Q: How does a small protein grip a surface where greasy side chains lie among charged ones, beside a strand edge with exposed backbone? That is the problem posed by this site on an ATP-binding protein from Clostridium.

The target: MIHVFCGKKGSGKTKALIKLANQSVDKVKGNIVYIDDDTKATLQLSTKMRLVAINEFNLKSHDDFYGFLCGMLSRDYDIDTIFVDGVFNIIDDKLEHTAQLFSKMDILANKYNLEFYVNIGCECLNPPQFLKNYIT

The starting minibinder, 83 residues long: MSELEKEIKELIEKMAVIPEEDGKYLAVFLIELKDEKGRKHIVPIQRILTEEELEKFKEEALKDPEAILKEAKENLEKFLKKQ

Here is the predicted structure of the unmutated complex.
């Protein structure tokens, strides 16, 4: 399942996502991966989580990020939950590709029995129509 | 064969290869490293390659596994220093 949290810069999304990730550590049976473009906020994360050093990639497209997810999941890390923060701040791609990415991520979530928790910098009151299905 | 060479060989066998446009592939090579606090990081090494370049990359990685490990460590250090 995909859970999207929308908010403008400074809305407290990162703090909320970190709190949720730390609360999940003892509740989840599989591995937890936290994907972030900025390590300052992730210093508050439990050492039991796996961090992805995404900032050193030249991620330019949603397809690049999808390829990364496929590569990570295909390695049988026994991943249960993936937290995503900051990735959509650095992707320089068309909005229509974002909708396609979420559709592809939904397929991955069903295939691997995953939970995705994703922060996106958007106005919560007026999100794109395709995102409304994932906003909680 | 050294333990490092065995590990790199296994990573290459499990490398994700995702089709891209124009007959190219996104090759993703994942290395798990620990930082000074013992926290695990998944450090990807990515290439956008033709099929021919992909086979050359695999050969070069097996020939010099220490270079692959060095690249992953450098990527992690850069990530950690941007704090």
């Amino acid at each position: 399942m995909i859970h999207v949290f929308c908010g403008k810069k400074g809305s407290g999304k990162t703090k909320a996502l970190i709190k949720l990730a730390n609360q999940s550590v003892d509740k989840v049976k599989g591995n937890i991966v936290y994907i972030d473009d900025d390590t300052k906020a992730t210093l508050q994360l439990s050492t039991k989580m796996r961090l992805v050093a995404i900032n050193e990639f030249n991620l330019k497209s949603h397809d690049d990020f999808y390829g990364f997810l496929c590569g990570m999941l295909s390695r049988d890390y026994d991943i249960d939950t993936i937290f995503v923060d900051g990735v959509f701040n650095i992707i320089d791609d068309k909005l229509e590709h974002t909708a396609q990415l979420f559709s592809k991520m939904d397929i991955l979530a069903n295939k691997y029995n995953l939970e995705f928790y994703v922060n996106i910098g958007c106005e919560c009151l007026n999100p794109p129509q395709f995102l409304k299905n994932y906003i909680t | 064969m050294s333990e490092l060479e065995k590990e790199i060989k296994e990573l290459i066998e499990k490398m994700a290869v995702i089709p891209e446009e124009d007959g190219k592939y996104l090759a993703v090579f994942l290395i798990e490293l620990k930082d000074e606090k013992g926290r695990k990081h998944i450090v990807p090494i990515q290439r956008i390659l033709t099929e021919e370049e992909l086979e050359k990359f695999k050969e070069e990685a097996l020939k010099d596994p220490e270079a692959i490990l060095k690249e992953a460590k450098e990527n992690l250090e850069k990530f950690l220093k941007k704090q």

A: The binder's third strand pairs with that edge, at target Leu51, while its sheet covers target Phe57, Phe68 and Met72 and its helices flank the site. All structures and binding outcomes here come from computation, not measurement. Each step is compared with the template, meaning the best design so far.

Q: The first change is arginine 39 to lysine, in the binder's third strand. What happens?

A: Arg39 hydrogen-bonds to the backbone of target Leu45 and lies against Thr47 and Leu51. With lysine the design is predicted to bind worse, and it has no reliable pose. The charge is unchanged, so arginine's broad, hydrogen-bonding tip probably matters.

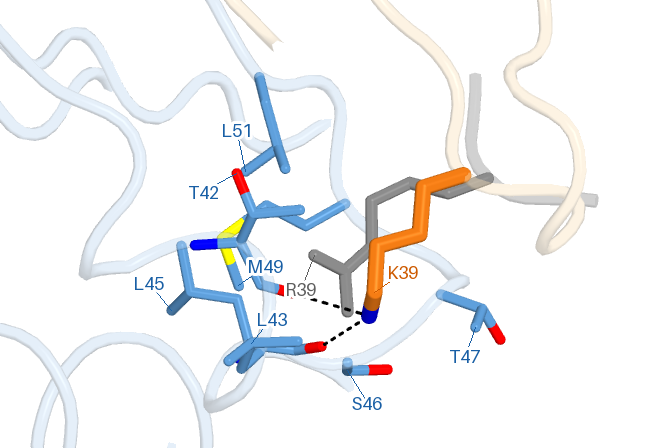
Arginine 39 to lysine near target Leu45, Thr47 and Leu51, with the old side chain gray, the new one orange and target residues blue. Each close-up shows one of several predicted models, with close polar atoms joined by dashes; the text goes by what most predictions agree on, which may be fewer bonds.

Q: And leucine 76 to tryptophan, in the binder's third helix?

A: Leu76 has no consistent contact with the target. The variant ranks worse and cannot be placed with confidence. Contacts don't explain this, though the large ring might disturb the binder's own packing.

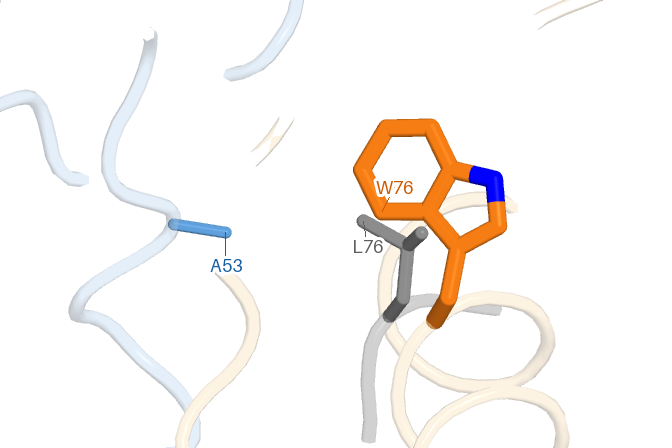
Leucine 76 to tryptophan, with target Ala53.

Q: What about glutamine 46 to methionine, in the third strand?

A: Gln46 rests on target Phe57. Predicted affinity rises, and this becomes the template. Methionine keeps Phe57 and reaches target Asp64 and Phe68, while binder Val28 also meets Phe68. A flexible, nonpolar chain plausibly suits these aromatic rings.

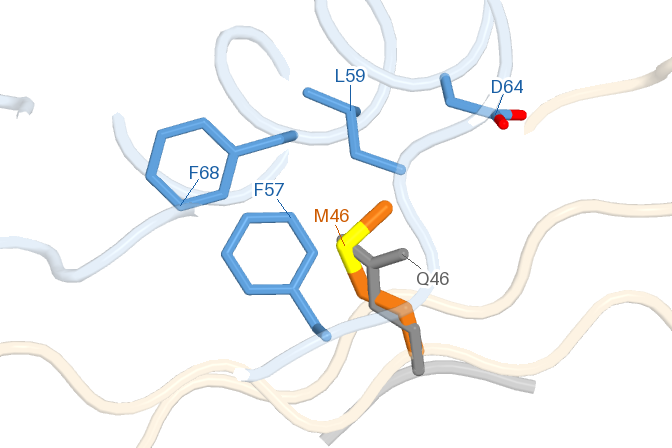
Glutamine 46 to methionine among target Phe57, Asp64 and Phe68.

Q: Nearby in that strand, proline 44 to isoleucine?

A: Pro44 sits against target Phe57 and Phe68. The variant scores far below the template, with no dependable pose. Proline's compact ring may fit a tight space, or hold the strand in the shape required.

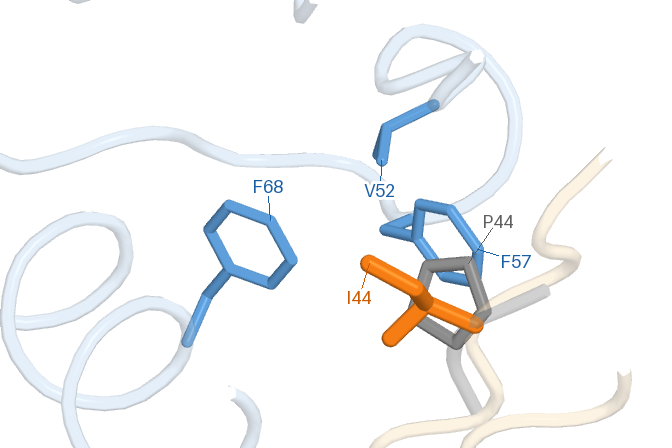
Proline 44 to isoleucine beside target Val52, Phe57 and Phe68.

Q: How does alanine 16 to aspartate fare, in the first strand?

A: Ala16 only grazes target Gly71. Predicted affinity falls sharply, and the placement becomes uncertain. Pressing a carboxylate against the target's helix would probably strip its water without supplying a partner.

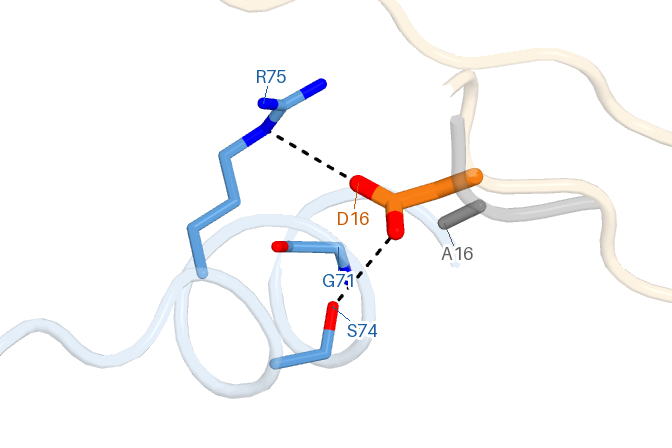
Alanine 16 to aspartate near target Gly71, Ser74 and Arg75.

Q: Glutamate 20, in the same strand, lies near the like charge of target Asp64. What does glutamate 20 to glutamine do?

A: It ranks about the same, so the template stays. Glutamine brushes target Asp63 and Asp64. The repulsion it removes may be weak, perhaps screened by water.

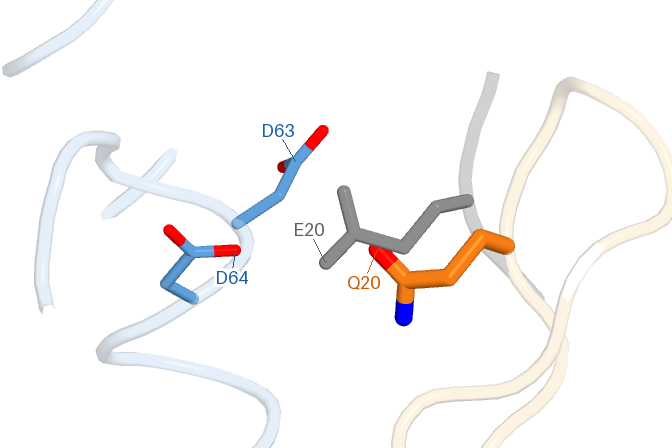
Glutamate 20 to glutamine beside target Asp63 and Asp64.

Q: And proline 44 to methionine, facing target Phe57 and Phe68?

A: That design is predicted to bind far worse and has no trustworthy pose. Both a branched and a flexible replacement lose, suggesting that hydrophobicity cannot substitute for proline's shape.

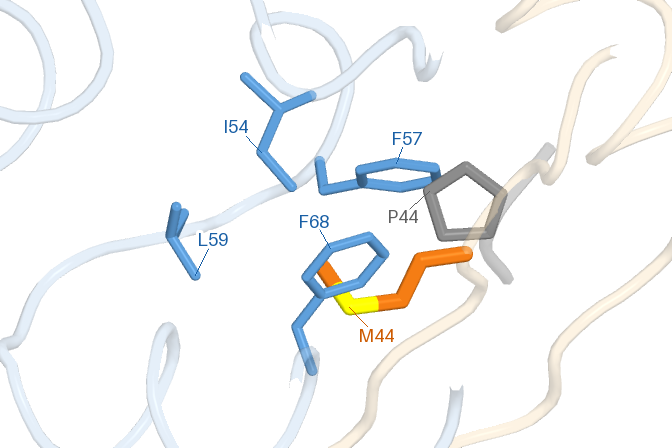
Proline 44 to methionine near target Phe57, Leu59 and Phe68.

Q: What follows from isoleucine 42 to leucine, in the third strand?

A: Ile42 pairs its backbone with target Leu51 and contacts Val33, Arg50, Val52 and Met72. Leucine ranks far better and is carried forward. It trades target Val52 for Tyr77 and bonds to the backbone of both Leu51 and Ala53. Elsewhere, binder Glu10 gains a salt bridge to target Arg75, binder Lys14 a backbone hydrogen bond to target Ser74, and binder Ala16 a contact with target Cys70. Moving the branch outward likely fits the pocket better and reseats the whole binder.

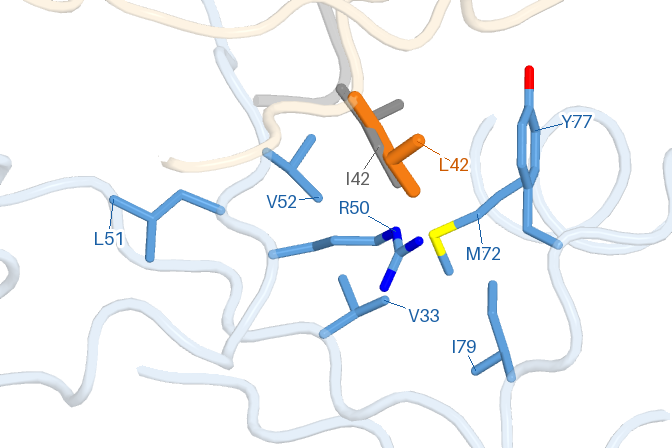
Isoleucine 42 to leucine among target Val33, Val52, Met72 and Tyr77.

Q: The next step combines valine 28 to glutamine, arginine 39 to leucine and leucine 42 to valine. How does it do?

A: Val28, in the second strand, touches target Gly67 and Gly71. Arg39 now bonds to the backbone of target Leu45, Ser46 and Met49, and Leu42 fills its pocket. The combination scores far below the template. Gln28 bonds to target Phe68's backbone, but Leu39 loses arginine's hydrogen bonds and Val42 falls short of target Met72 and Tyr77. Either loss could matter; neither is isolated.

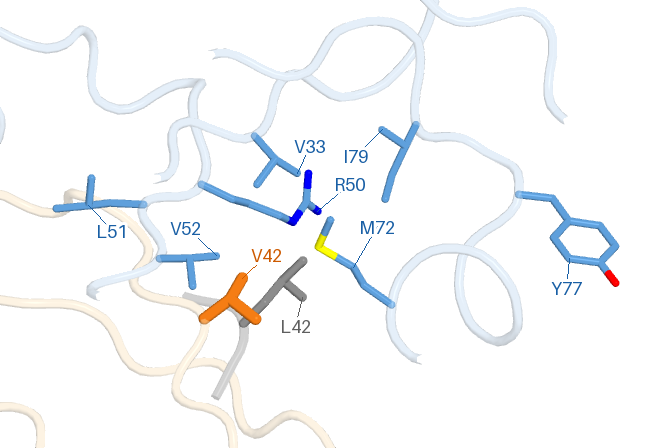
Leucine 42 to valine, with target Arg50, Val52, Met72 and Tyr77.

Q: What of leucine 30 to phenylalanine, in the second strand?

A: Leu30 covers target Phe68, Gly71 and Met72, and its backbone bonds to Tyr77. Predicted affinity holds level, and the template is kept. Phenylalanine makes the same contacts, so this patch apparently accepts either hydrophobic shape.

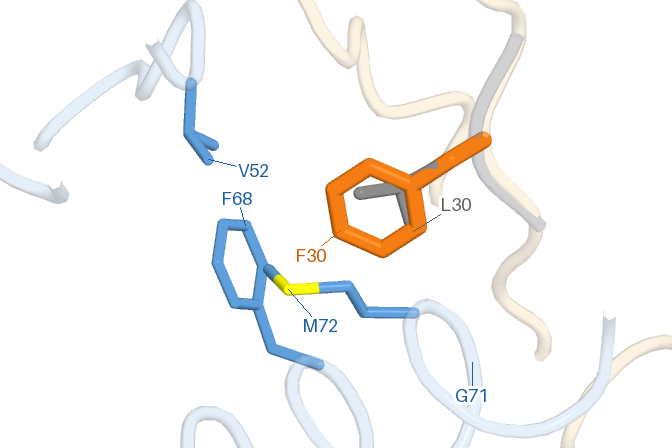
Leucine 30 to phenylalanine against target Phe68, Gly71 and Met72.

Q: And lysine 14 to glutamate, in the first helix?

A: Lys14 bonds through its backbone to target Ser74. The variant is predicted to bind far worse. Glu14 forms a salt bridge with target Arg75, but the Ser74 bond goes, and binder residues 16, 28 and 30 lose contacts along the target's helix. The new pairing may pull the binder out of position.

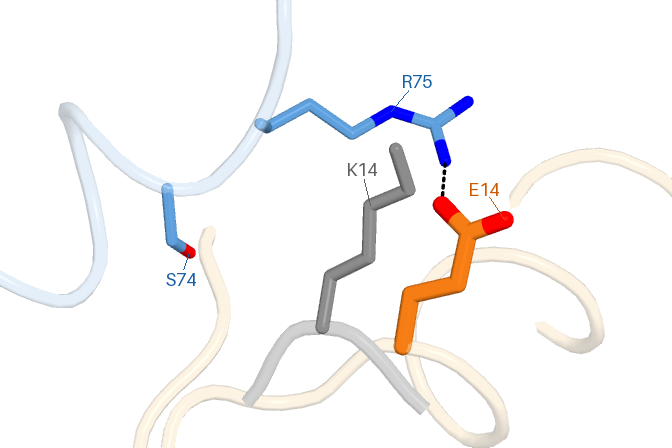
Lysine 14 to glutamate near target Ser74 and Arg75.

Q: In that helix, leucine 11 leans on target Arg75. How about leucine 11 to valine?

A: It ranks worse. Valine still touches Arg75, but binder Glu10 loses its salt bridge there, and binder Leu30 its bond to target Tyr77. The shorter side chain may support the arginine less well.

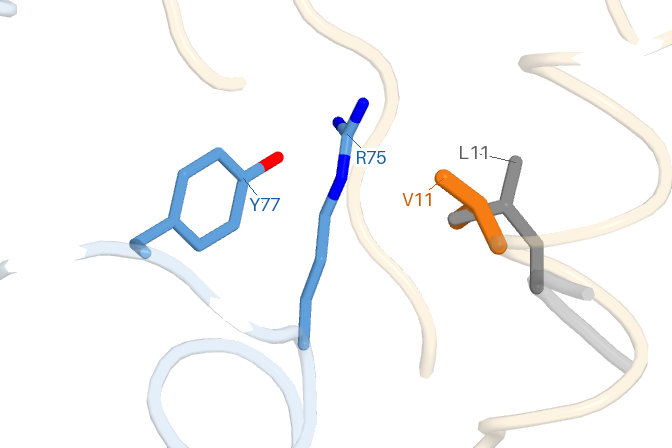
Leucine 11 to valine beside target Arg75 and Tyr77.

Q: And leucine 11 to glutamine, at the same contact?

A: Predicted affinity falls steeply. Glutamine hydrogen-bonds to target Tyr77 instead of packing against Arg75, and binder Glu10, Lys14 and Ala16 all lose contacts. Taken with valine, this suggests a need for both leucine's reach and its nonpolar surface.

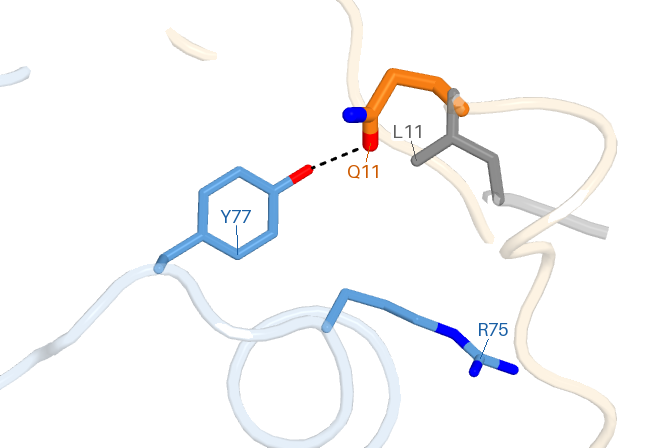
Leucine 11 to glutamine beside target Arg75 and Tyr77.

Q: What happens with glutamate 7 to arginine, arginine 39 to phenylalanine and lysine 40 to glycine together?

A: Glu7, in the first helix, skims target Arg75. Arg39 bonds to the target loop around Leu45, and Lys40 lies along target Arg50, despite the like charge, while pairing with Leu51. The design ranks far worse. Arg7 finds no steady partner, Phe39 covers the loop without hydrogen bonds, and Gly40 keeps only the backbone pairing. Lost bonds and a floppier strand are plausible causes, but the blame cannot be divided.

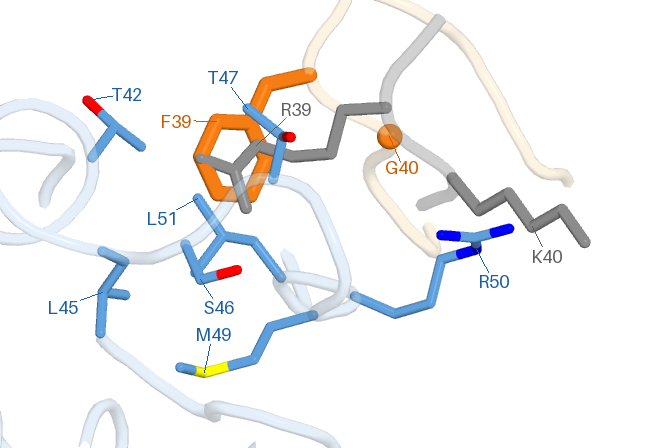
Arginine 39 to phenylalanine and lysine 40 to glycine, with target Leu45, Thr47, Arg50 and Leu51.

Q: What about methionine 46 to leucine?

A: In this template Met46 touches target Asn58 and Phe68. Leucine scores far below it. Only the Asn58 contact survives, and binder Glu10, Lys14 and Ala16 lose contacts too. A shorter, branched chain probably cannot follow methionine's path.

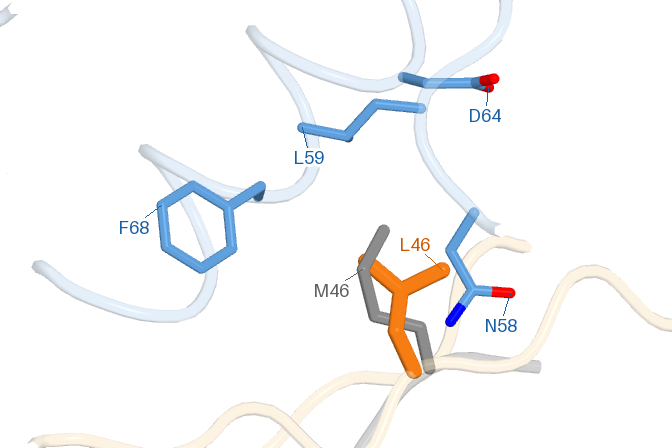
Methionine 46 to leucine near target Asn58, Asp64 and Phe68.

Q: Now isoleucine 31 to valine, lysine 40 to arginine and proline 44 to lysine. What is the result?

A: Ile31, in the second strand, hardly reaches target Tyr77. Lys40 lies on target Arg50, and Pro44 on target Ala53 and Phe68. Predicted affinity falls a long way, leaving no credible pose. Losing proline is a suspect, given the earlier steps, though the other changes may contribute.

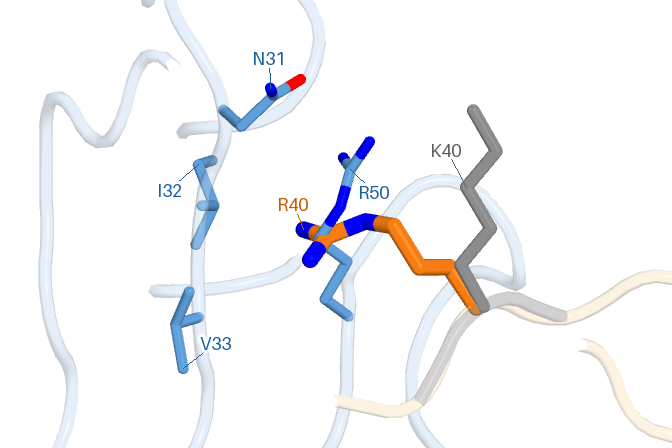
Lysine 40 to arginine, laid onto the earlier design's pose, near target Val33 and Arg50.

Q: And glutamine 83 to methionine, at the binder's tail?

A: Gln83 hydrogen-bonds to target Thr39 and Thr42 and touches Leu43. The variant scores level with the template, which stays. Methionine packs against target Thr39, Leu43 and Leu51, so nonpolar contact may offset the lost bonds.

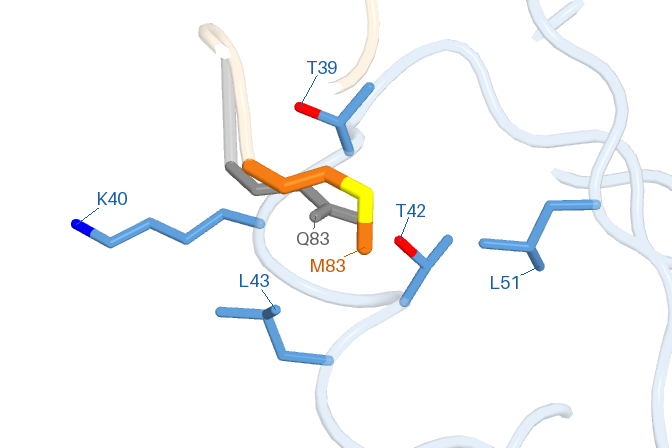
Glutamine 83 to methionine among target Thr39, Thr42, Leu43 and Leu51.

Q: How do leucine 30 to phenylalanine, isoleucine 31 to leucine and methionine 46 to glutamine fare together?

A: Leu30 covers target Phe68, Gly71 and Met72, Ile31 grazes target Tyr77, and Met46 meets target Asn58 and Phe68. The design is predicted to bind better and becomes the template. Phe30 and Leu31 keep their predecessors' contacts, while Gln46 lies against target Phe57 and Asn58 and bonds to Asn58's backbone. Binder Val28 also reaches Phe57. Phe30 alone was neutral, and glutamine earlier ranked below methionine, so the gain may depend on context; no single change can be credited.

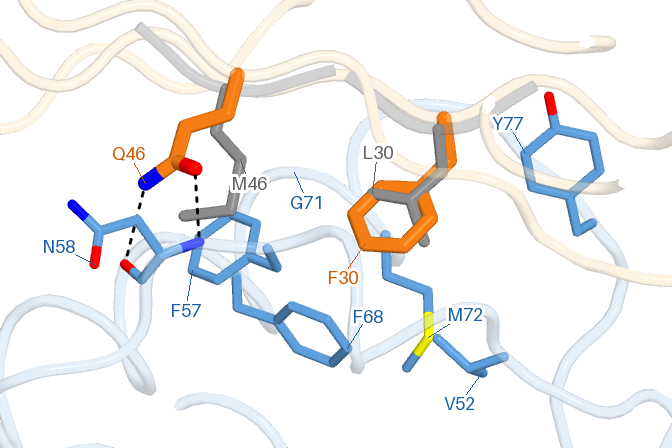
Leucine 30 to phenylalanine and methionine 46 to glutamine, with target Phe57, Asn58, Phe68 and Met72.

Q: What about glutamate 10 to glutamine, lysine 14 to tyrosine and leucine 42 to lysine?

A: Glu10 pairs with target Arg75, Lys14 holds target Ser74, and Leu42 nestles among target Val33, Met72 and Tyr77. The variant ranks far worse, with no reliable placement. Burying lysine in a greasy pocket is likely costly, as may be losing the salt bridge, but these effects are not separated.

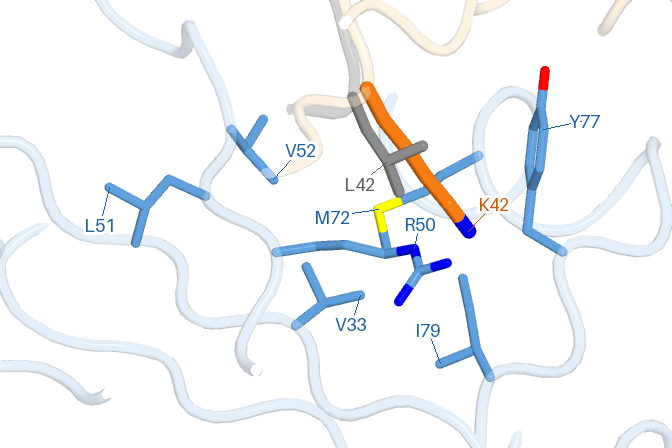
Leucine 42 to lysine, laid onto the earlier design's pose, among target Val33, Met72 and Tyr77.

Q: Which design is best overall?

A: The last template, which ranks far better than the start and has a confidently predicted interface. It carries Phe30, Leu31 and Leu42, with position 46 back at glutamine.

Its sequence: MSELEKEIKELIEKMAVIPEEDGKYLAVFFLELKDEKGRKHLVPIQRILTEEELEKFKEEALKDPEAILKEAKENLEKFLKKQ

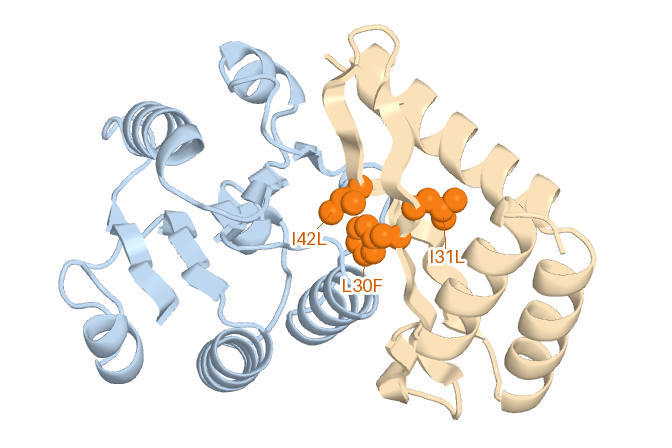
The final complex, with the target pale blue, the binder pale orange and side chains that differ from the start as orange spheres.

Q: So what does this target want from a binder?

A: The predictions favor a strand paired with target Leu51, carrying arginine at 39 for the neighboring loop's backbone, leucine at 42 for the pocket of target Val33, Met72 and Tyr77, and proline at 44 beside target Phe57. Binder position 46 suits a long, unbranched side chain, methionine or glutamine depending on context, and position 30 takes leucine or phenylalanine. Around target Arg75 and Ser74, the favored arrangement has binder Glu10, Leu11 and Lys14, with a small, uncharged residue at 16. Binder positions 20 and 83 tolerate the changes tried.

The predictions argue against replacing Pro44 or Arg39, putting acids at 14 or 16, a shorter or polar residue at 11, leucine at 46 and tryptophan at 76. A new salt bridge or hydrogen bond does not appear to repay disturbing the surrounding fit.